Scientist: The target is a 4Fe-4S dicluster domain-containing protein from Candidatus Verstraetearchaeota, possibly just one domain of it, and the binder is a 73-residue minibinder.

Target: MMSYIVAPQKKLKEPIPVPGTKEKVTDLVIIHDQTKCTGCGQCMIGCAYKHFRTFDRRFGLLYVYEDPINKGRYVNANCSHCVFPMCLASCPKEAIYKDEKGIVRISPLLCVGCGTCNQACPIGIPRLDEERKVYVKCDFCDGEWPMCVQMCSSNALRLLPRKEAFEYVKKLRGGK

Starting binder: QRRRRIIIYVMYIMRRFLREEYSEEDIEEEILLIMNNYGNEKNLLSILKYLLRYFSSRSSKLRKITKKIIRIL

Backbone model:
Amino acid sequence: MMSYIVAPQKKLKEPIPVPGTKEKVTDLVIIHDQTKCTGCGQCMIGCAYKHFRTFDRRFGLLYVYEDPINKGRYVNANCSHCVFPMCLASCPKEAIYKDEKGIVRISPLLCVGCGTCNQACPIGIPRLDEERKVYVKCDFCDGEWPMCVQMCSSNALRLLPRKEAFEYVKKLRGGK
Amino acid sequence: QRRRRIIIYVMYIMRRFLREEYSEEDIEEEILLIMNNYGNEKNLLSILKYLLRYFSSRSSKLRKITKKIIRIL
């Protein structure tokens, strides 16, 4: 009951907004520290289970794969819930919107499965749900503590304020 | 093809900034977060810096923000 709360205690200052708070969820960003990622895939499995009740990590709404240049290193693609979402701008059915929390969502009622959102996204986050014939994407776990971050035991996936994320990513690239 | 998607996205953001629909900070954060999702892929960084220098040379309106972003990168 208590161990899960204590394990990432030094990161307790990570502010995950409670629904109905004044803070936008997208003032927080999920970053990936390539130097810590083991490629275990638990983040994708946890996401797949939360959203689709399956342990097949291919159903996850984030993607971790081996770096094609630096073998043994892993790259991730997490939705940034962009300030200017190309997926929203490109959707011919206007199925994509940004809600009051700043979460970029796809309405399954309006989506026709055309795939334009995937082609427009710079990192290809929206994917086809083959069973339902609509596109699906990360929903920031509806503003709760992201499942992918919770599942990451190596602390490679971290939830940070955008300003801290800037500094963290700069440091990872060897910059000061 | 991620290189092509990043180029298109950067061009889209810059055009919207010319229309004064975005703040300078919004653009900086979007570019940095895209880089985070792609890691430190060397060719993506080169493409990004090339585009920023291009916009810096073509538009005085964009010069200040593009130079600021290059310093961050």

Where does the binder sit?

Colleague: Its first two helices lie across the target's loops around Phe84 and Pro122, the strand around Ile31, and the helix spanning Arg162 to Arg173. All structures and outcomes here are computed predictions, judged at the interface, rather than measurements. Each step mutates the template, meaning the best design so far.

Scientist: Is N37K with Y38F better, worse or the same for binding?

Colleague: Better, by prediction, so it becomes the template. In the binder's second helix, Lys37 keeps hydrogen bonding to target Asn78 and also reaches the backbone of target Ile30. Phe38 loses tyrosine's hydrogen bond to target Pro122 but still packs there. Lysine's reach may help, though the mutations aren't separated.

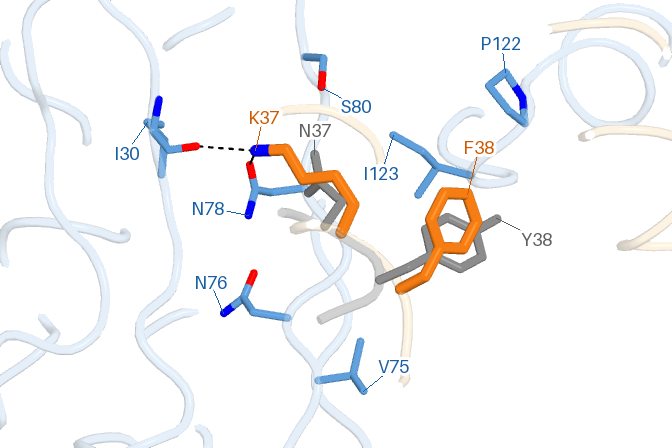
N37K and Y38F near target Ile30, Asn78, Pro122 and Ile123, with old side chains gray, new ones orange and target residues blue. Only one of the repeated predictions is pictured each time, with dashes for its possible hydrogen bonds; only those that persist from model to model count as bonds in the text.

Scientist: What's the verdict on Y9I, E25R, N36D and R71K?

Colleague: Very unfavourable: predicted binding is far weaker, with no reliable placement of the binder. In the template, Tyr9 rests against target Met86 and Pro122, and Asn36 hydrogen bonds to target His32's backbone, while the other two positions hardly participate. Disturbing either contact could be responsible.

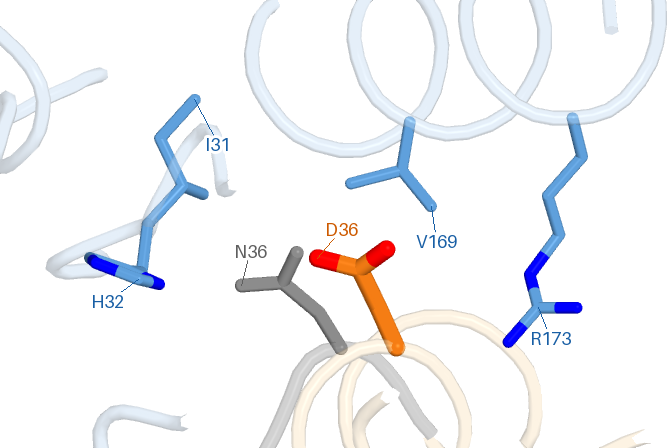
N36D with target Ile31, His32, Val169 and Arg173.

Scientist: Which way does binding move with Y9F, L33K and I72W?

Colleague: Sharply downward in the prediction. The binder's Phe9 keeps tyrosine's partners, but Trp72 loses a backbone hydrogen bond to target Arg173. Lys33 leaves leucine's place against target Val29 and Ala165 for Ser80 and Phe166. A charge may be unwelcome in that greasy patch.

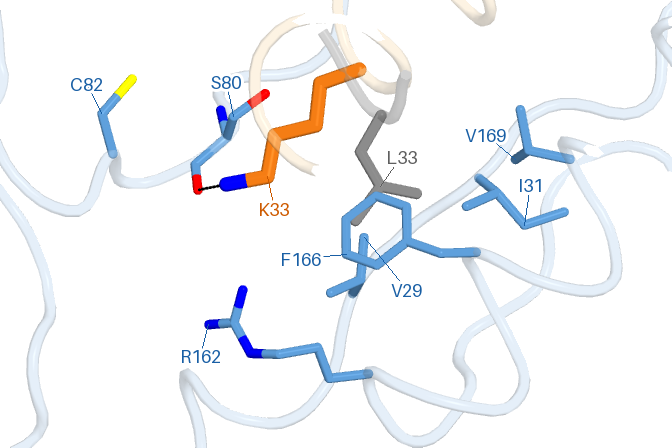
L33K with target Val29, Ser80, Arg162 and Phe166.

Scientist: Do Y12F, E30V and I34V increase binding, decrease it or leave it unchanged?

Colleague: They greatly decrease predicted binding, and no dependable pose emerges. The template's Tyr12 contacts target Phe84, Met86 and Ala89, its Glu30 forms a salt bridge with target Arg162, and its Ile34 meets target Pro122 and Ile123. Hydroxyl, charge and bulk disappear together, so the cause is unresolved.

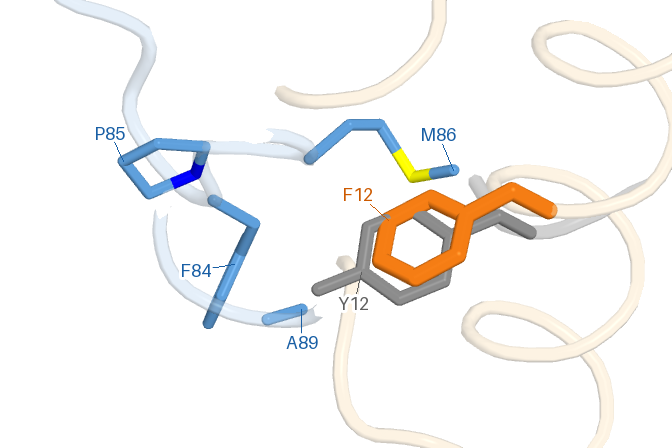
Y12F with target Phe84, Met86 and Ala89.

Scientist: Does E28M damage the interface?

Colleague: No, predicted binding benefits, and this is the new template. The local contact doesn't explain it: Glu28 lies against target Phe166, which Met28 only grazes. The gain may be indirect, since the binder's Met35 now packs against target Arg173 and its Glu41 forms a salt bridge there.

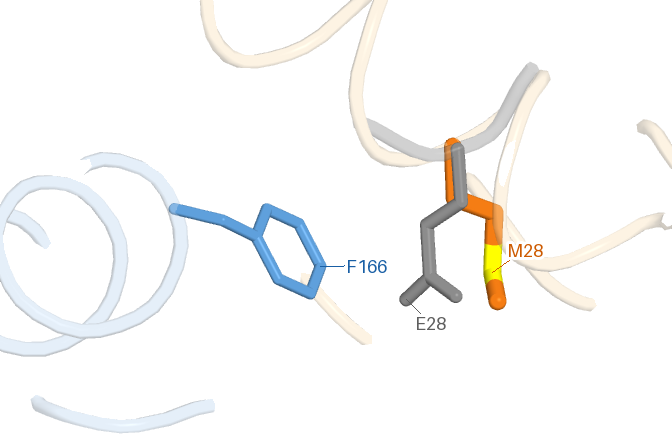
E28M beside target Phe166.

Scientist: How does a variant with L32V, L33M and N36Q compare with the template?

Colleague: It's predicted to be worse. Along the binder's second helix, the shorter Val32 loses target Lys170, and Gln36 loses target Ile31 and the hydrogen bond to His32. Met33 adds contacts with target Ile31 and Val169, apparently without compensating.

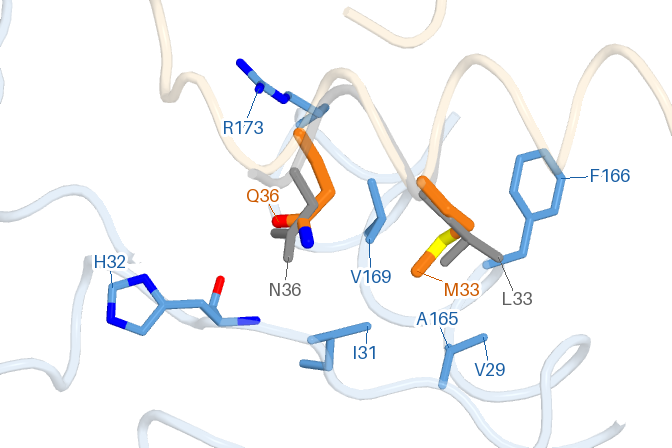
L33M and N36Q with target Ile31, His32, Ala165 and Val169.

Scientist: What's the verdict on Y12R?

Colleague: Unfavourable, with weaker predicted binding. In the binder's first helix, Tyr12 contacts both Phe84 and Met86 of the target, whereas arginine keeps only Met86. A salt bridge from binder Glu29 to target Lys163 also disappears. Since this mutation stands alone, it suggests tyrosine suits that hydrophobic surface better than a flexible, charged chain.

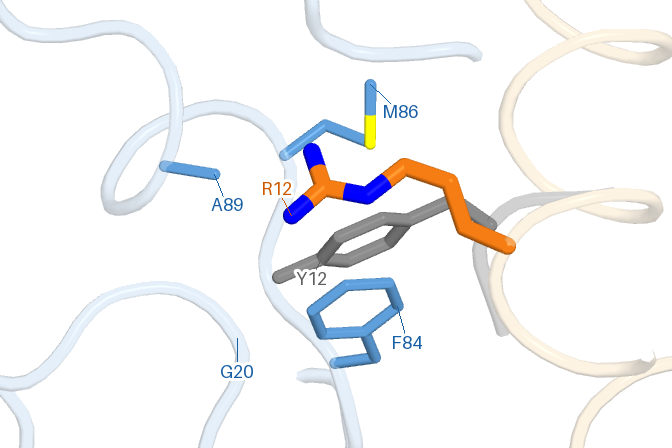
Y12R with target Phe84, Met86 and Ala89.

Scientist: In which direction do Y22M, L32F and L45E shift binding?

Colleague: Upward, as modelled, and all three enter the template. The binder's Phe32 keeps leucine's contacts with target Phe166, Val169 and Lys170 and extends to Arg173. Met22 preserves the loop's contacts with target Val83 and Phe84, and position 45 has no consistent partner either way. The broader ring is a plausible, unproven contributor.

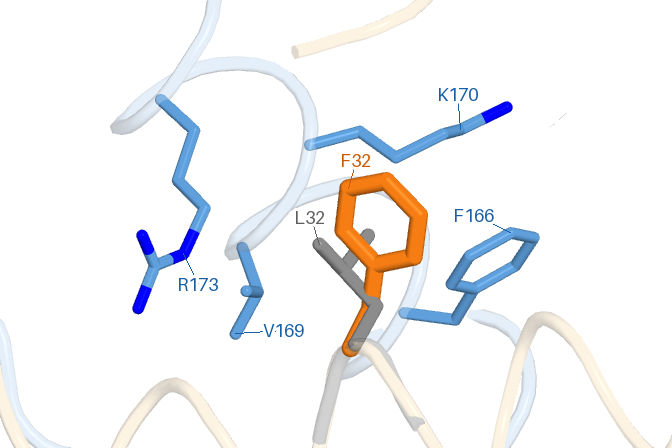
L32F with target Phe166, Val169, Lys170 and Arg173.

Scientist: How would you classify binding with Y9H and M35E?

Colleague: Greatly decreased, according to the prediction. The binder's His9 still meets target Met86 and Pro122, and Glu35 turns a glancing contact with target Arg173 into a salt bridge. However, binder Glu25 and Glu29 lose their bridges to target Lys163. Histidine may cover the hydrophobic patch less well, but the local contacts don't explain so large a drop.

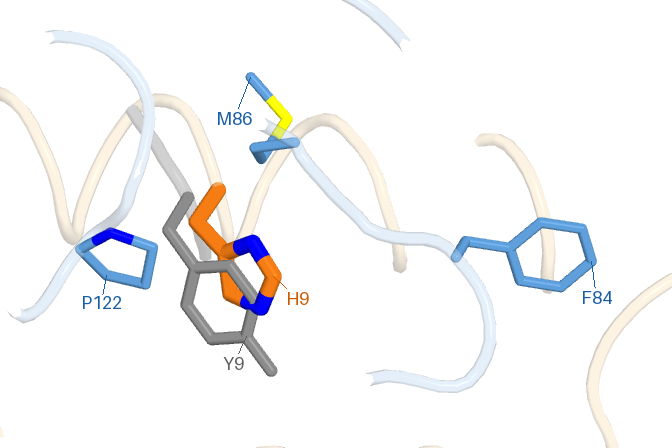
Y9H with target Phe84, Met86 and Pro122.

Scientist: Do E21A and L33V harm the interface?

Colleague: Yes, predicted binding suffers. The binder's Val33 keeps target Val29 and exchanges Ala165 for Ile31, while Ala21, replacing a largely unengaged loop residue, just brushes target Phe84. Binder Glu29 also loses its bridge to target Lys163. Valine may be too small to fill leucine's space.

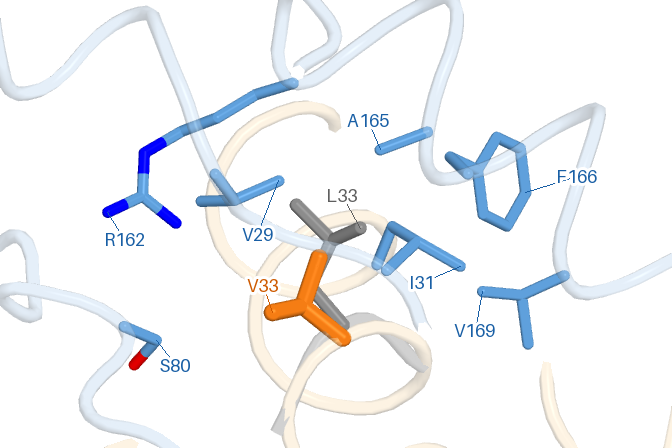
L33V with target Val29, Ile31 and Ala165.

Scientist: Is the variant with R16K, M28A, E30D and L73K better, worse or the same?

Colleague: Far worse, by prediction. The binder's Lys16 and Ala28 retain target Phe84 and Phe166 respectively, while Lys73 loses a faint contact with target Arg173. Asp30 forms a salt bridge with target Arg162 but loses glutamate's hydrogen bond to target Val83's backbone. Shortening positions 28 and 30 may loosen the fit.

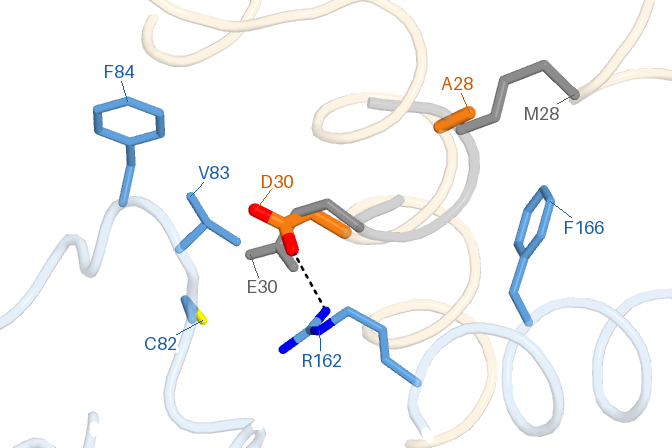
E30D and M28A with target Val83, Arg162 and Phe166.

Scientist: What's the verdict on E21Q, M22E, E29M and K37Y?

Colleague: Strongly unfavourable for predicted binding. The binder's Tyr37 hydrogen bonds to target Tyr65, abandoning lysine's bonds to Ile30 and Asn78, which may be costly. Glu22 loses target Val83, Met29 trades the salt bridge with target Lys163 for packing, and Gln21 remains unengaged.

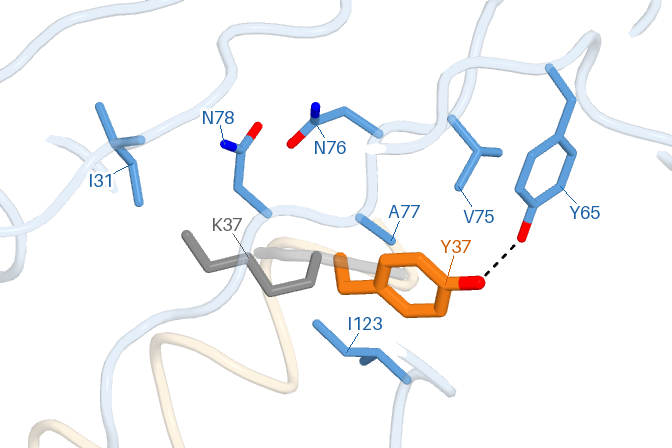
K37Y with target Tyr65, Val75, Asn76, Asn78 and Ile123.

Scientist: Which way does binding go with Y12R, R16K and D26M?

Colleague: Downward, as computed. The binder's Arg12 again loses target Phe84, although Lys16 keeps its own contact with that ring. Met26 gains target Val18 where aspartate has no regular partner, but that seemingly doesn't offset losing the tyrosine.

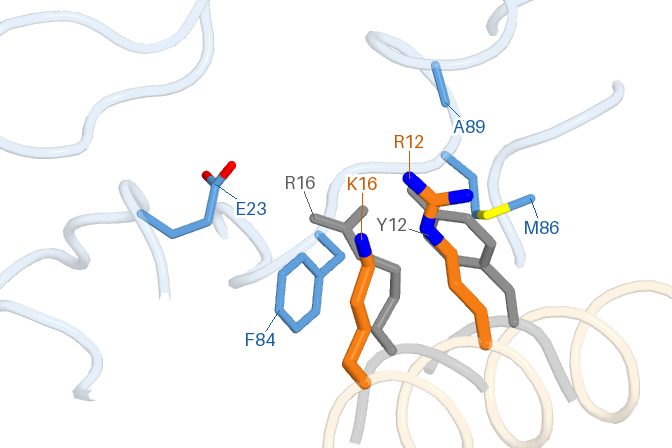
Y12R and R16K with target Phe84, Met86 and Ala89.

Scientist: Is binding increased, decreased or unchanged with Y9V and Y12L?

Colleague: Predicted binding is greatly decreased. The binder's Val9 keeps target Pro122 but loses Met86, and Leu12 keeps target Met86 but loses Phe84. Both replacements are hydrophobic, so greasiness alone seems insufficient. The larger tyrosines each span neighbouring target side chains.

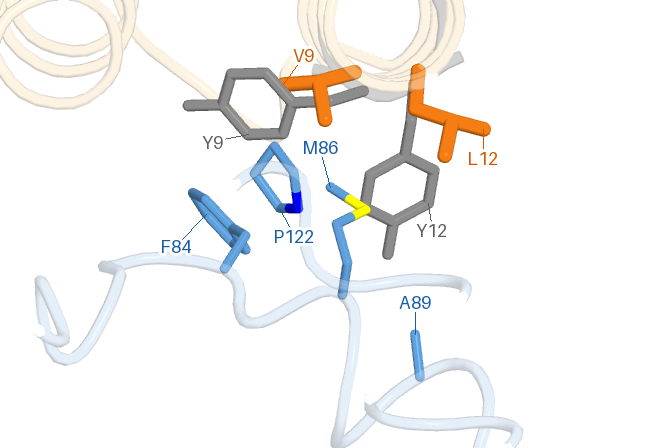
Y9V and Y12L with target Phe84, Met86 and Pro122.

Scientist: Do R16K, E29I, L33I and N40D damage the interface?

Colleague: No, binding is predicted to benefit, and the template takes all four. The binder's Ile29 gives up the salt bridge with target Lys163 and packs against Arg162, Lys163 and Phe166. Ile33 keeps target Val29 and exchanges Ala165 for Arg162. Lys16 retains target Phe84, and Asp40 eases away from target Ile69. The isoleucines may exploit the greasy stems of arginine and lysine, though neither is tested alone.

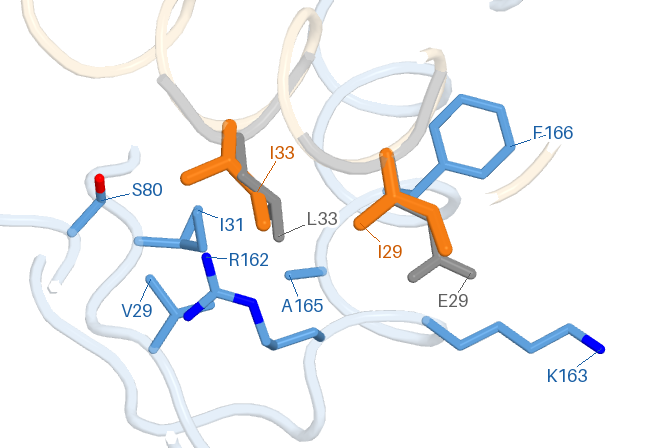
L33I and E29I with target Val29, Arg162, Lys163 and Phe166.

Scientist: How do E30L, K37Y, G39Y and E41R compare with the template?

Colleague: They're predicted to be far worse, and the binder shifts position. Its Leu30 loses the salt bridge with target Arg162, and Tyr37 again drops lysine's hydrogen bonds. Arg41 replaces attraction to target Arg173 with a nearby like charge. Tyr39 adds packing on target Asp67, Pro68 and Ile69, apparently too little to compensate.

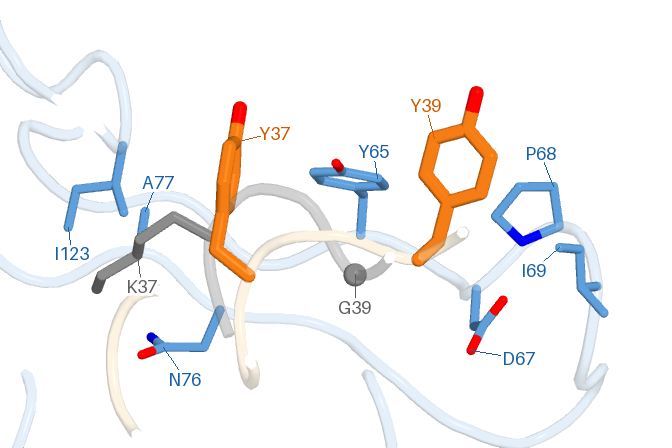
K37Y and G39Y, with the old binder overlaid on the new pose, near target Asp67, Ile69, Asn76 and Ile123.

Scientist: Which design is best overall?

Colleague: The template carrying N37K, Y38F, E28M, Y22M, L32F, L45E, R16K, E29I, L33I and N40D. It's predicted to bind far better than the start, with a confidently modelled interface.

Final binder: QRRRRIIIYVMYIMRKFLREEMSEEDIMIEIFIIMNKFGDEKNLESILKYLLRYFSSRSSKLRKITKKIIRIL

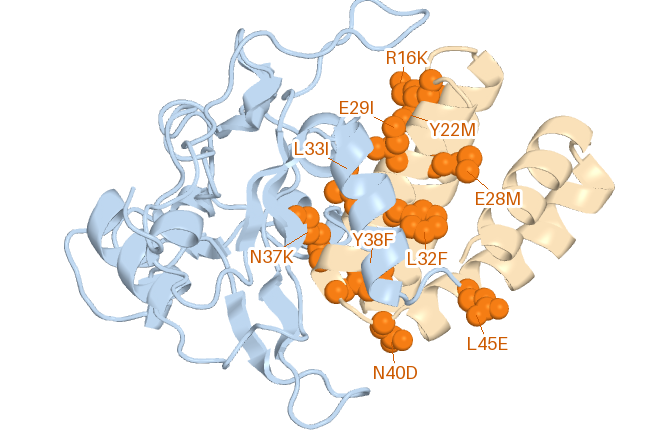
The final complex, with the target pale blue, the binder pale orange and side chains that differ from the start as orange spheres.

Scientist: So what does this target want from a binder?

Colleague: The predictions favor tyrosines at binder positions 9 and 12, covering target Phe84, Met86 and Pro122. Along the second helix, they favor hydrophobic Met28, Ile29, Phe32 and Ile33 against the target's Phe166 helix and Val29, with Ile34 against Pro122 and Ile123.

Polar contacts complete the fit. The binder's Asn36 and Lys37 hydrogen bond to the target's backbone at His32 and Ile30, while its Glu25, Glu30 and Glu41 pair with target Lys163, Arg162 and Arg173 respectively.

The predictions argue against replacing either tyrosine, shrinking 32 or 33, putting a charge at 33, altering Asn36 or Glu30, placing tyrosine at 37, or making 41 positive. Only E28M and Y12R are tested alone, so the other preferences are inferences from combined mutations.